The target was a DUF3299 domain-containing protein from Cytophagales.

Target sequence: MGRWFQRRVQTLWTGVLLCFSAGFVALGQIPPPVTNGWALFSQVKYSQRFFKEYNESFLVPAFDARMRQYENQEVLLKGHYMPLDLEEKNVIILSKFPYSACFFCGGAGPESVAEIHFRTKPPRFKTDQVLQVSGKLVLNTNDVNHMNFILKDAELIIP

Starting minibinder sequence: MKKLLLKLKNGNKIYEDEKGVYFINKQKDGTKIILGRKLFSKESFIKFILELMPDKIDEEFVKIK

Backbone model:
């Protein structure tokens, strides 16, 4: 039972067996790449959760198993730059809507805002500048120090 | 321990406590969302609201310290 022999046999039979035993690995556990992340986020439902630190309940996203399959998957967002300086470097807030209609002013729900962690230092942006970004989805249920929807290792998509 | 920094006409509030600045978003049904406690700098968040959304601020309930 050598390591090299096991890999060779697994490659040939894994190809065939993965097609037939696809119940665990090939059951669509990896969703297709997401080209409209805002549409994906809009499907998330919210529920009340008690926060002991605040002695109060707040709405948090209820990420079900289907939504969690998108974790660490590439997601594209096209949105507006919000001019908020963040404590972390290379992080911006991207909004589905311009600042006059965004979540912070009460114009839209929490699904319309995302926290973007760029892999490398981004250029400076102007208020409401329309950006297209791509990154790996992180879902945050209840850490109040972050938005609910996060893209990490993100890159600016230049047309 | 917490202090109210700004209140918007729609009931949204910006607080400061010992851990930082946070935003309370009030929904139409009265339920609330809390975000942003260590994410935003105090000065940047206040500047963002004052410069871009001054018409959204509740003038009767502004507390600046």
């Amino acid at each position: 039972m050598g390591r090299w022999f096991q890999r060779r046999v697994q490659t040939l039979w894994t190809g065939v067996l993965l097609c037939f035993s696809a119940g665990f690995v090939a059951l669509g556990q990896i969703p297709p790449p997401v080209t409209n992340g805002w549409a994906l986020f809009s499907q998330v439902k919210y529920s009340q959760r008690f926060f002991k630190e605040y002695n109060e309940s707040f709405l948090v996203p209820a990420f079900d198993a289907r939504m969690r399959q998108y974790e660490n998957q590439e997601v594209l967002l096209k949105g507006h730059y919000m001019p908020l300086d963040l404590e972390e470097k290379n992080v911006i807030i991207l909004s589905k809507f311009p600042y006059s209609a965004c979540f912070f002013c009460g114009g839209a729900g929490p699904e319309s805002v995302a926290e973007i962690h760029f892999r490398t230092k981004p250029p400076r942006f102007k208020t409401d500048q329309v950006l297209q970004v791509s990154g790996k989805l992180v879902l945050n249920t209840n850490d109040v120090n972050h938005m609910n929807f996060i893209l990490k290792d993100a890159e600016l998509i230049i047309p | 321990m917490k202090k109210l920094l700004l209140k918007l006409k729609n009931g949204n509030k910006i607080y400061e406590d010992e851990k930082g600045v946070y935003f309370i978003n009030k929904q139409k049904d009265g339920t609330k969302i809390i975000l942003g406690r260590k994410l935003f700098s105090k000065e940047s968040f206040i500047k963002f609201i004052l410069e871009l959304m001054p018409d959204k601020i509740d003038e009767e309930f502004v507390k600046i310290k």

All structures and binding effects reported here came from computational prediction rather than measurement.

## Round 1: F48Y and K56R

With F48Y and K56R introduced together, the binder was predicted to be a looser partner, and the starting design remained the baseline. In the binder's helix, F48 had rested against target M82, P83, L84 and F104, whereas tyrosine kept only P83 and L84. Loop residue 56 exchanged contact with target C105 for a hydrogen bond to the S100 backbone, and binder N25 gained one to the target F103 backbone. The tyrosine hydroxyl may have suited its nonpolar surroundings poorly, although this round could not separate the changes.

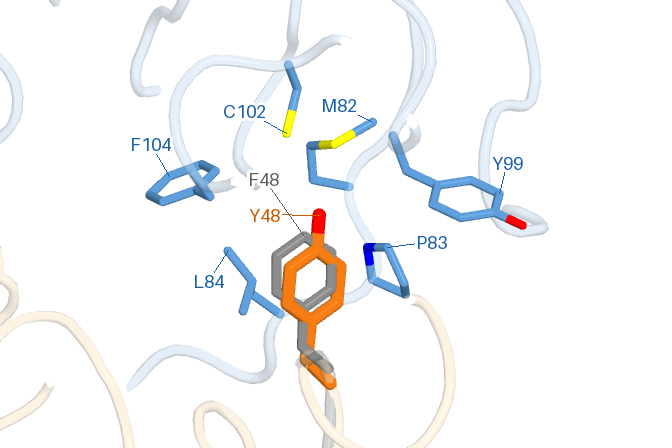
F48Y near target M82, P83, L84 and F104, with the old side chain gray, the new one orange and target residues blue. Each close-up shows one of several predicted models, with close polar atoms joined by dashes; some don't hold up in repeat predictions, and the text doesn't count them.

## Round 2: Q27R

Q27R was computed to be neutral for binding and was not retained. In the binder's third strand, glutamine had only grazed target L59, while arginine lay against it. This extra contact, presumably at the interface rim, apparently added little.

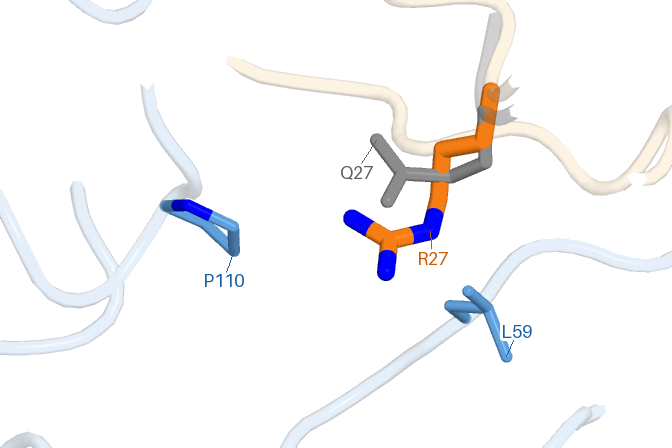
Q27R beside target L59 and P110.

## Round 3: T31I

Owing to T31I, the modelled complex weakened, and the change was discarded. Isoleucine in the fourth strand preserved threonine's contact with target L59 and also reached Q48. Elsewhere, however, binder R37 and S41 lost their backbone hydrogen bonds to target V144 and D85, and binder F40 left target I93. The bulkier side chain may have shifted the binder enough to disturb this loop.

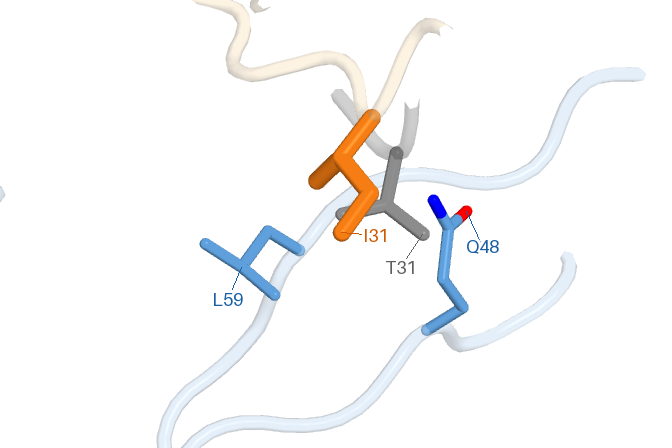
T31I beside target Q48 and L59.

## Round 4: F23M

Compared with the baseline, F23M was about equal in predicted binding and was set aside. This third-strand phenylalanine had touched target F103 and F104. Methionine retained only F104, while binder N25 gained a hydrogen bond to the target F103 backbone. A flexible hydrophobic side chain seemed an adequate substitute for the ring.

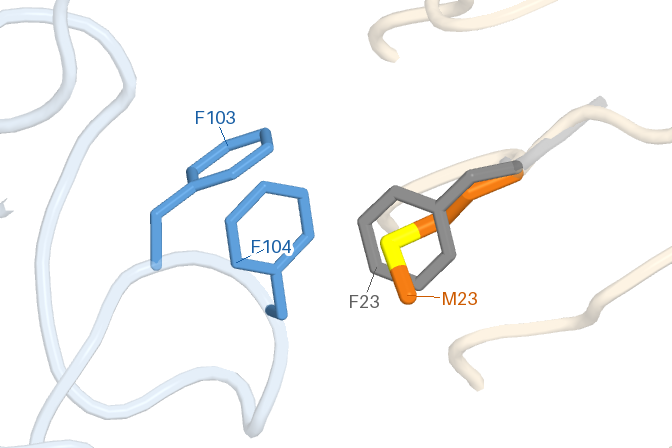
F23M beside target F103 and F104.

## Round 5: T31S

With T31S, the binder was expected to hold the target much as before, so the baseline stood. Serine still met target L59, although the hydrogen bond from the binder's K38 backbone to target N145 disappeared. Taken with round 3, this suggested that position 31 accepted a small polar residue more readily than a larger hydrophobic one.

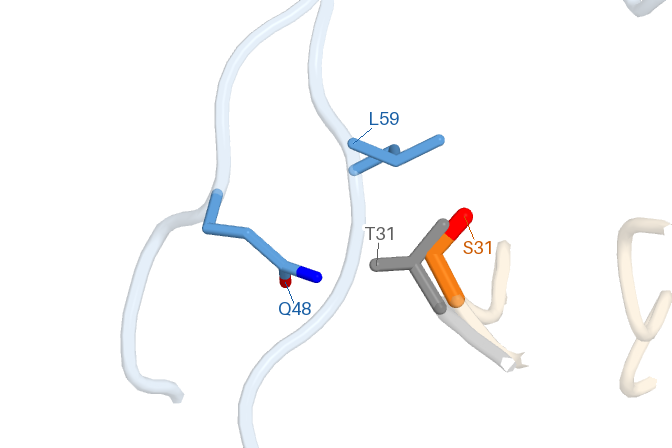
T31S beside target Q48 and L59.

## Round 6: K32R

The prediction for K32R was neutral, and lysine stayed in the fourth strand. Arginine reproduced its salt bridge with target E56, its packing against F58 and its backbone hydrogen bond with L59, as befitted another long, positively charged side chain.

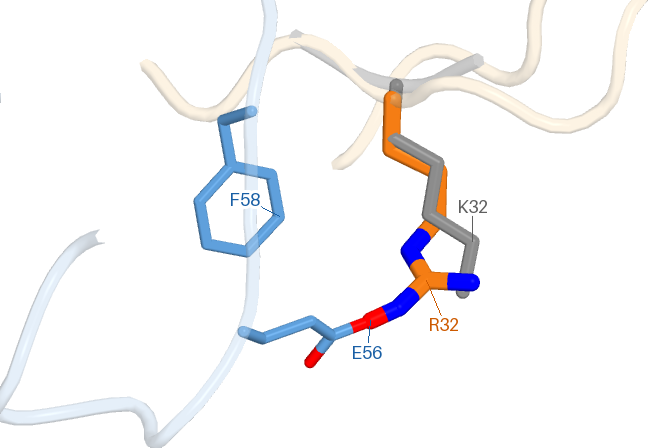
K32R beside target E56 and F58.

## Round 7: I49F

I49F strengthened the complex in the prediction and entered the baseline. Isoleucine at this helix position had made no lasting contact with the target, but phenylalanine reached target F104. Binder N12 also gained a hydrogen bond to that residue's backbone, and binder L39 traded target E115 for H146. The larger ring probably helped by enclosing F104 more fully in hydrophobic surface.

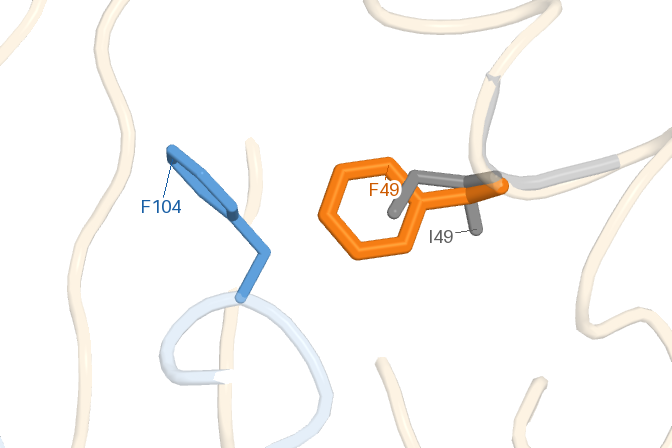
I49F beside target F104.

## Round 8: K38E

Against the new baseline, K38E showed similar predicted binding and was not adopted. The loop lysine had leaned on target N145 and hydrogen-bonded to it through its backbone, whereas glutamate merely brushed N145 and E87. Tolerance of the charge reversal suggested that this side chain contributed little.

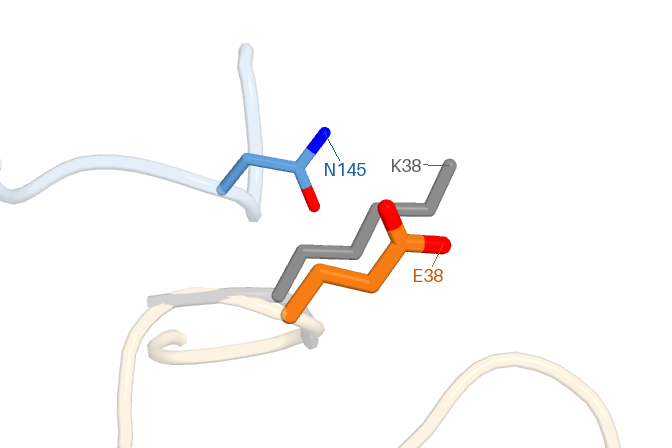
K38E beside target N145.

## Round 9: Y22K and I24N

Carrying both Y22K and I24N, the binder became a looser partner in the model, and the pair was dropped. In the third strand, lysine still lay against target Y54, as tyrosine had, but asparagine lost isoleucine's contact with F58. Binder K19 and R37 also lost their salt bridges to target E53. Poorer hydrophobic cover for the target's aromatic rings was a plausible cause, though neither change was tested alone.

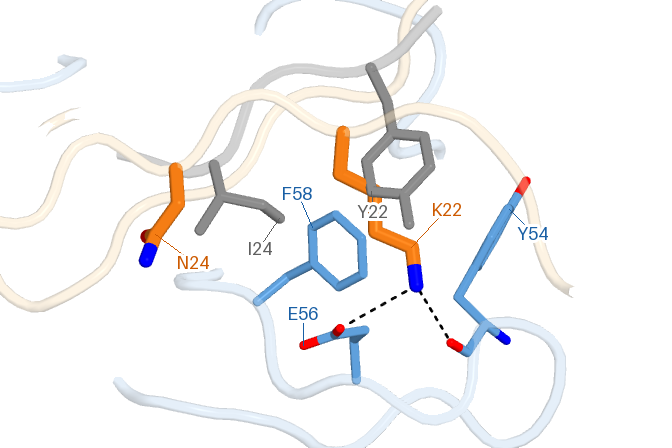
Y22K and I24N near target Y54, E56 and F58.

## Round 10: Q27R

Q27R, now made alongside F49, was again computed to be neutral and was left out. Arginine once more turned a glancing contact with target L59 into a steady one. Neither this nor added contacts from binder L39 and F48, to target E115 and Y99 respectively, brought an evident benefit.

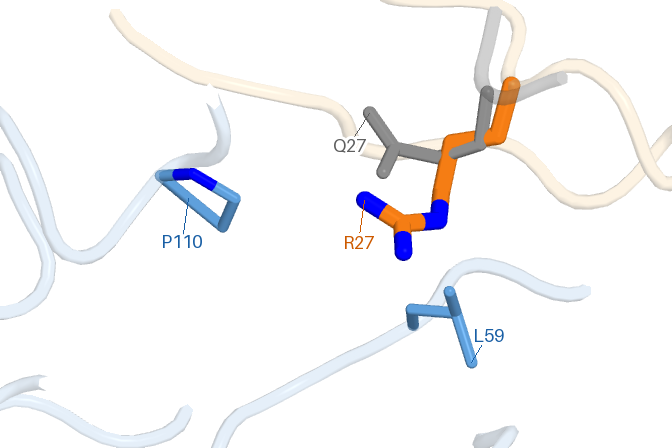
Q27R beside target L59 and P110.

## Round 11: S41I

As a result of S41I, predicted binding strengthened, and the change was carried forward. Serine, in the loop preceding the binder's helix, had offered only a backbone hydrogen bond to target D85. Isoleucine preserved it and also settled against D85, L86 and E87. Covering the leucine and the nonpolar portions of its acidic neighbours probably outweighed the contacts lost between binder L39 and target M147, and between binder F40 and target I93.

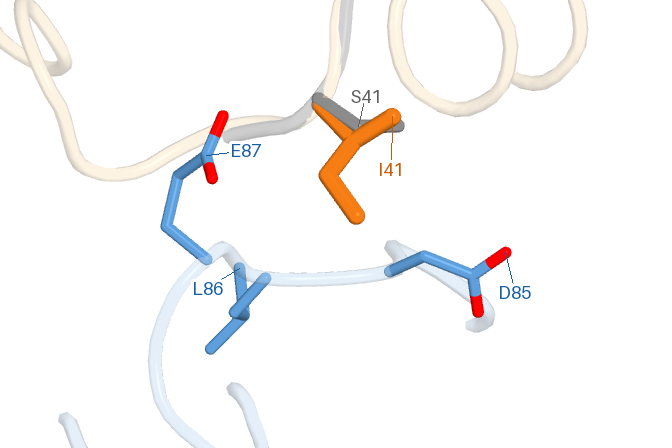
S41I beside target D85, L86 and E87.

## Round 12: I33N

Relative to this baseline, I33N scarcely altered predicted binding and was not kept. Asparagine in the fourth strand met the same target residues as isoleucine, namely L59, F103 and P110. The contacts did not explain why a polar side chain was tolerated among such nonpolar partners.

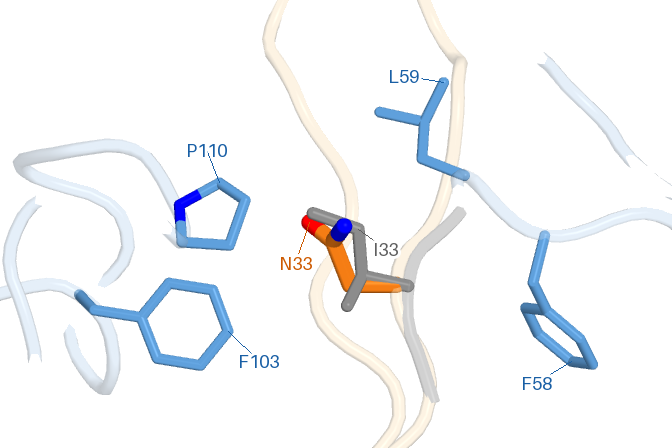
I33N near target L59, F103 and P110.

## Round 13: K32Q

With K32Q, the binder was predicted to be an essentially unchanged partner, and lysine remained. Glutamine replaced the salt bridge to target E56 with a hydrogen bond, while maintaining the F58 contact and the backbone pairing with L59. Since arginine had also served, a long polar side chain appeared sufficient, with or without charge.

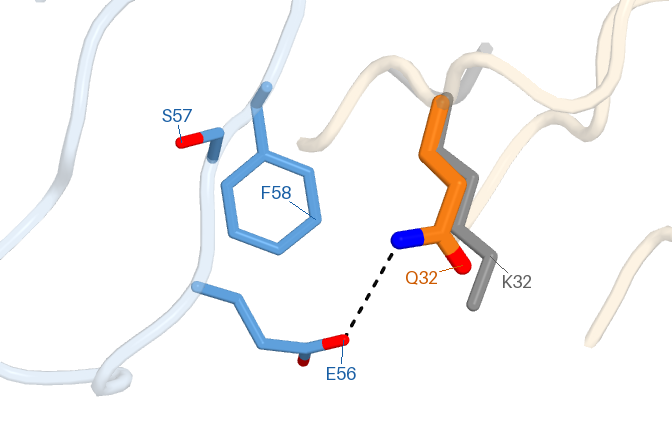
K32Q beside target E56 and F58.

## Round 14: N25R

N25R was neutral for computed binding and did not enter the baseline. This third-strand asparagine had rested on target F103 and hydrogen-bonded to its backbone. Arginine did both, touched G106 and bonded to the A108 backbone as well. The cost of desolvating and ordering a long charged side chain may have offset those gains.

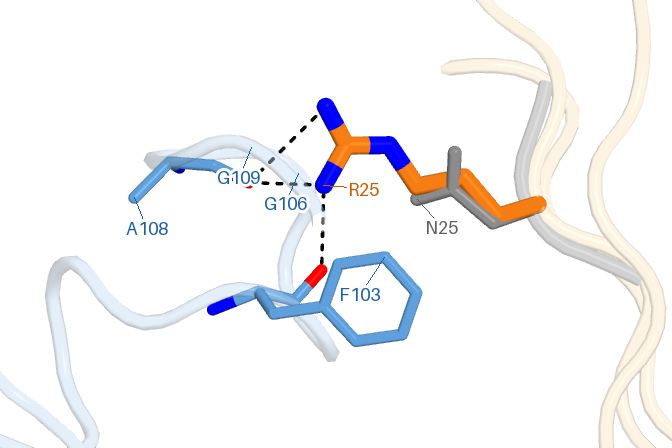
N25R near target F103, G106 and A108.

## Round 15: F48K

Because of F48K, the modelled complex weakened sharply, and phenylalanine was retained. Of the ring's target partners, M82, P83, L84 and F104, lysine held only P83. Further along the helix, binder L52 lost target T127, while binder S44 moved its hydrogen bond from the backbone of target D85 to the side chain. Removing the ring and placing a charge against this hydrophobic patch probably both contributed.

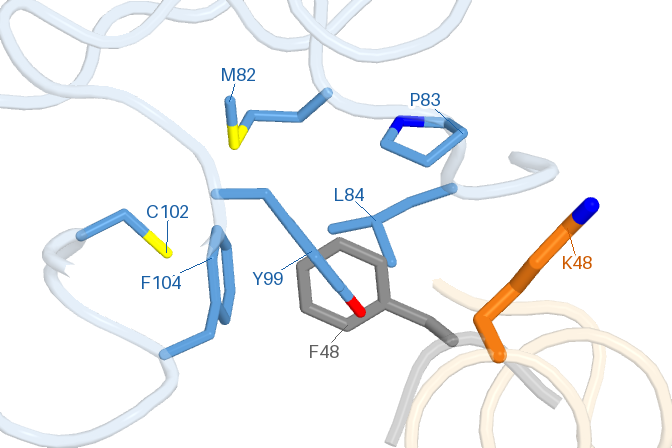
F48K near target M82, P83, L84 and F104.

## Round 16: L39F

Set against the baseline, L39F was roughly level in predicted binding and was passed over. The loop leucine had touched target L86, N145 and H146. Phenylalanine gave up H146 but added I93, E115 and M147, keeping the backbone hydrogen bond with E87. The site seemed to have room for either hydrophobic residue.

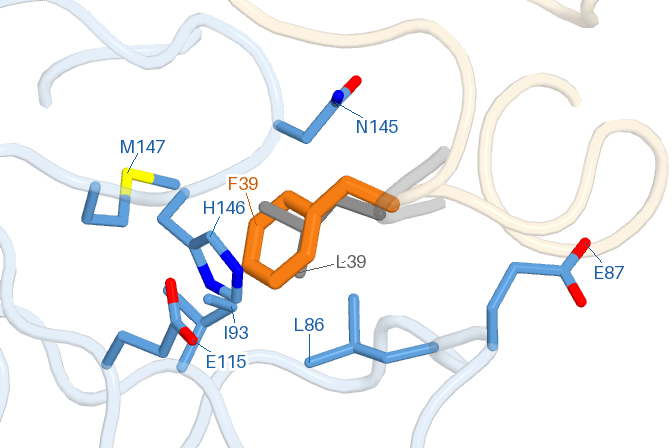
L39F near target L86, I93, E115, N145 and M147.

## Round 17: K56V

With K56V, the binder was expected to bind about as well as before, so the baseline was unaltered. The shorter valine no longer reached target C105, implying that lysine's contact from this loop had mattered little.

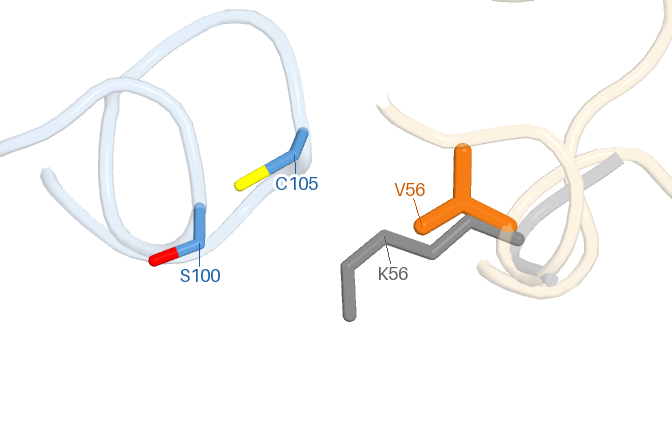
K56V near target S100 and C105.

## Round 18: L35F and F45L

L35F and F45L were jointly predicted to stabilize binding, and both joined the baseline. In the fourth strand, F35 kept leucine's contacts with target F103 and M147 and extended to H146 and N148. In the helix, F45 had lain against target L84 and F104, whereas leucine only skimmed L84. Binder S44 gained a hydrogen bond to the target P83 backbone. The ring at 35 may have filled space while the smaller residue at 45 eased crowding, but their contributions were not isolated.

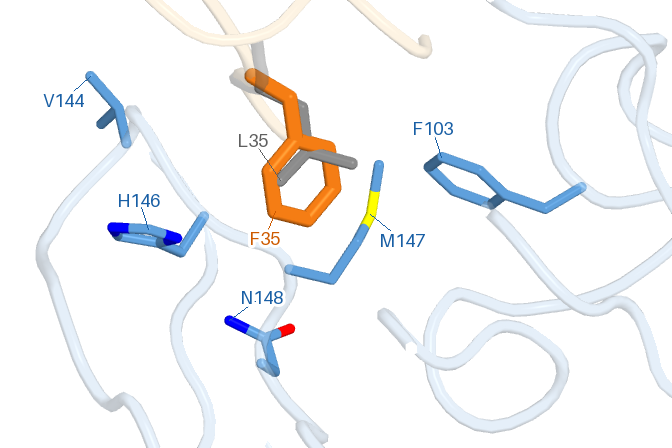
L35F near target F103, H146, M147 and N148.

## Round 19: K56R

Compared with the baseline, K56R left predicted binding about the same and was not retained. Arginine kept lysine's contact with target C105 and added a hydrogen bond to the S100 backbone. Its neutrality here pointed to F48Y as the likelier source of the loss in round 1, although the baseline had since changed.

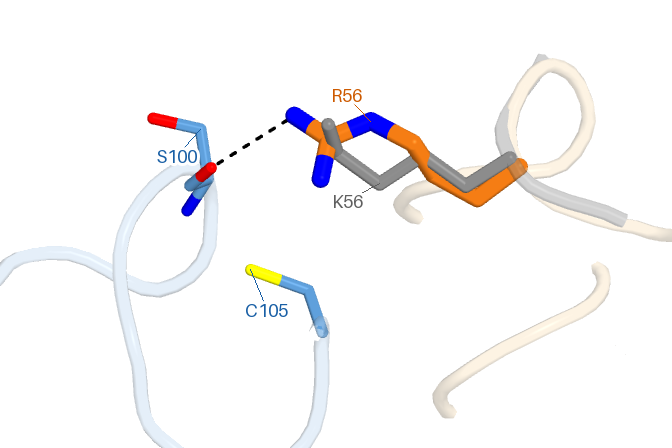
K56R beside target S100 and C105.

## The final design and the target's preferences

The best design combined L35F, S41I, F45L and I49F. Its predicted binding was far better than that of the starting design, and its interface was modelled with confidence.

Final sequence: MKKLLLKLKNGNKIYEDEKGVYFINKQKDGTKIIFGRKLFIKESLIKFFLELMPDKIDEEFVKIK

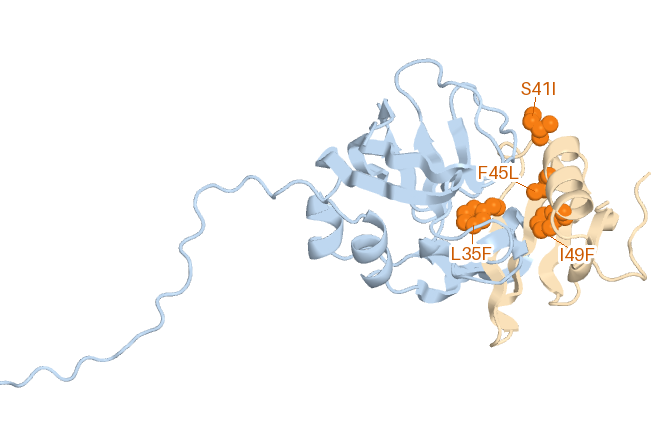
The final complex, with the target pale blue, the binder pale orange and side chains that differ from the start as orange spheres.

The predictions favored hydrophobic cover for the target surface around M82, P83, L84, F103 and F104. On the binder, this meant phenylalanine at 48 and 49, and phenylalanine at 35 paired with leucine at 45. They also favored isoleucine at 41, lying along target D85 to E87. Backbone hydrogen bonds from binder positions 32, 36, 39 and 41 appeared to hold this arrangement in register, while binder Y22, I24 and I34 covered target Y54 and F58, and binder K19 and R37 paired with target E53.

The predictions argued most strongly against lysine at binder position 48, and more tentatively against tyrosine there. They also disfavored isoleucine at 31, where threonine or serine sufficed, and the combination of lysine at 22 with asparagine at 24. Position 32 accepted long polar residues, and 23 and 39 accepted alternative hydrophobic ones. The changes tried at 25, 27, 33, 38 and 56 made little difference on their own, and added polar contacts alone were no assurance of tighter predicted binding.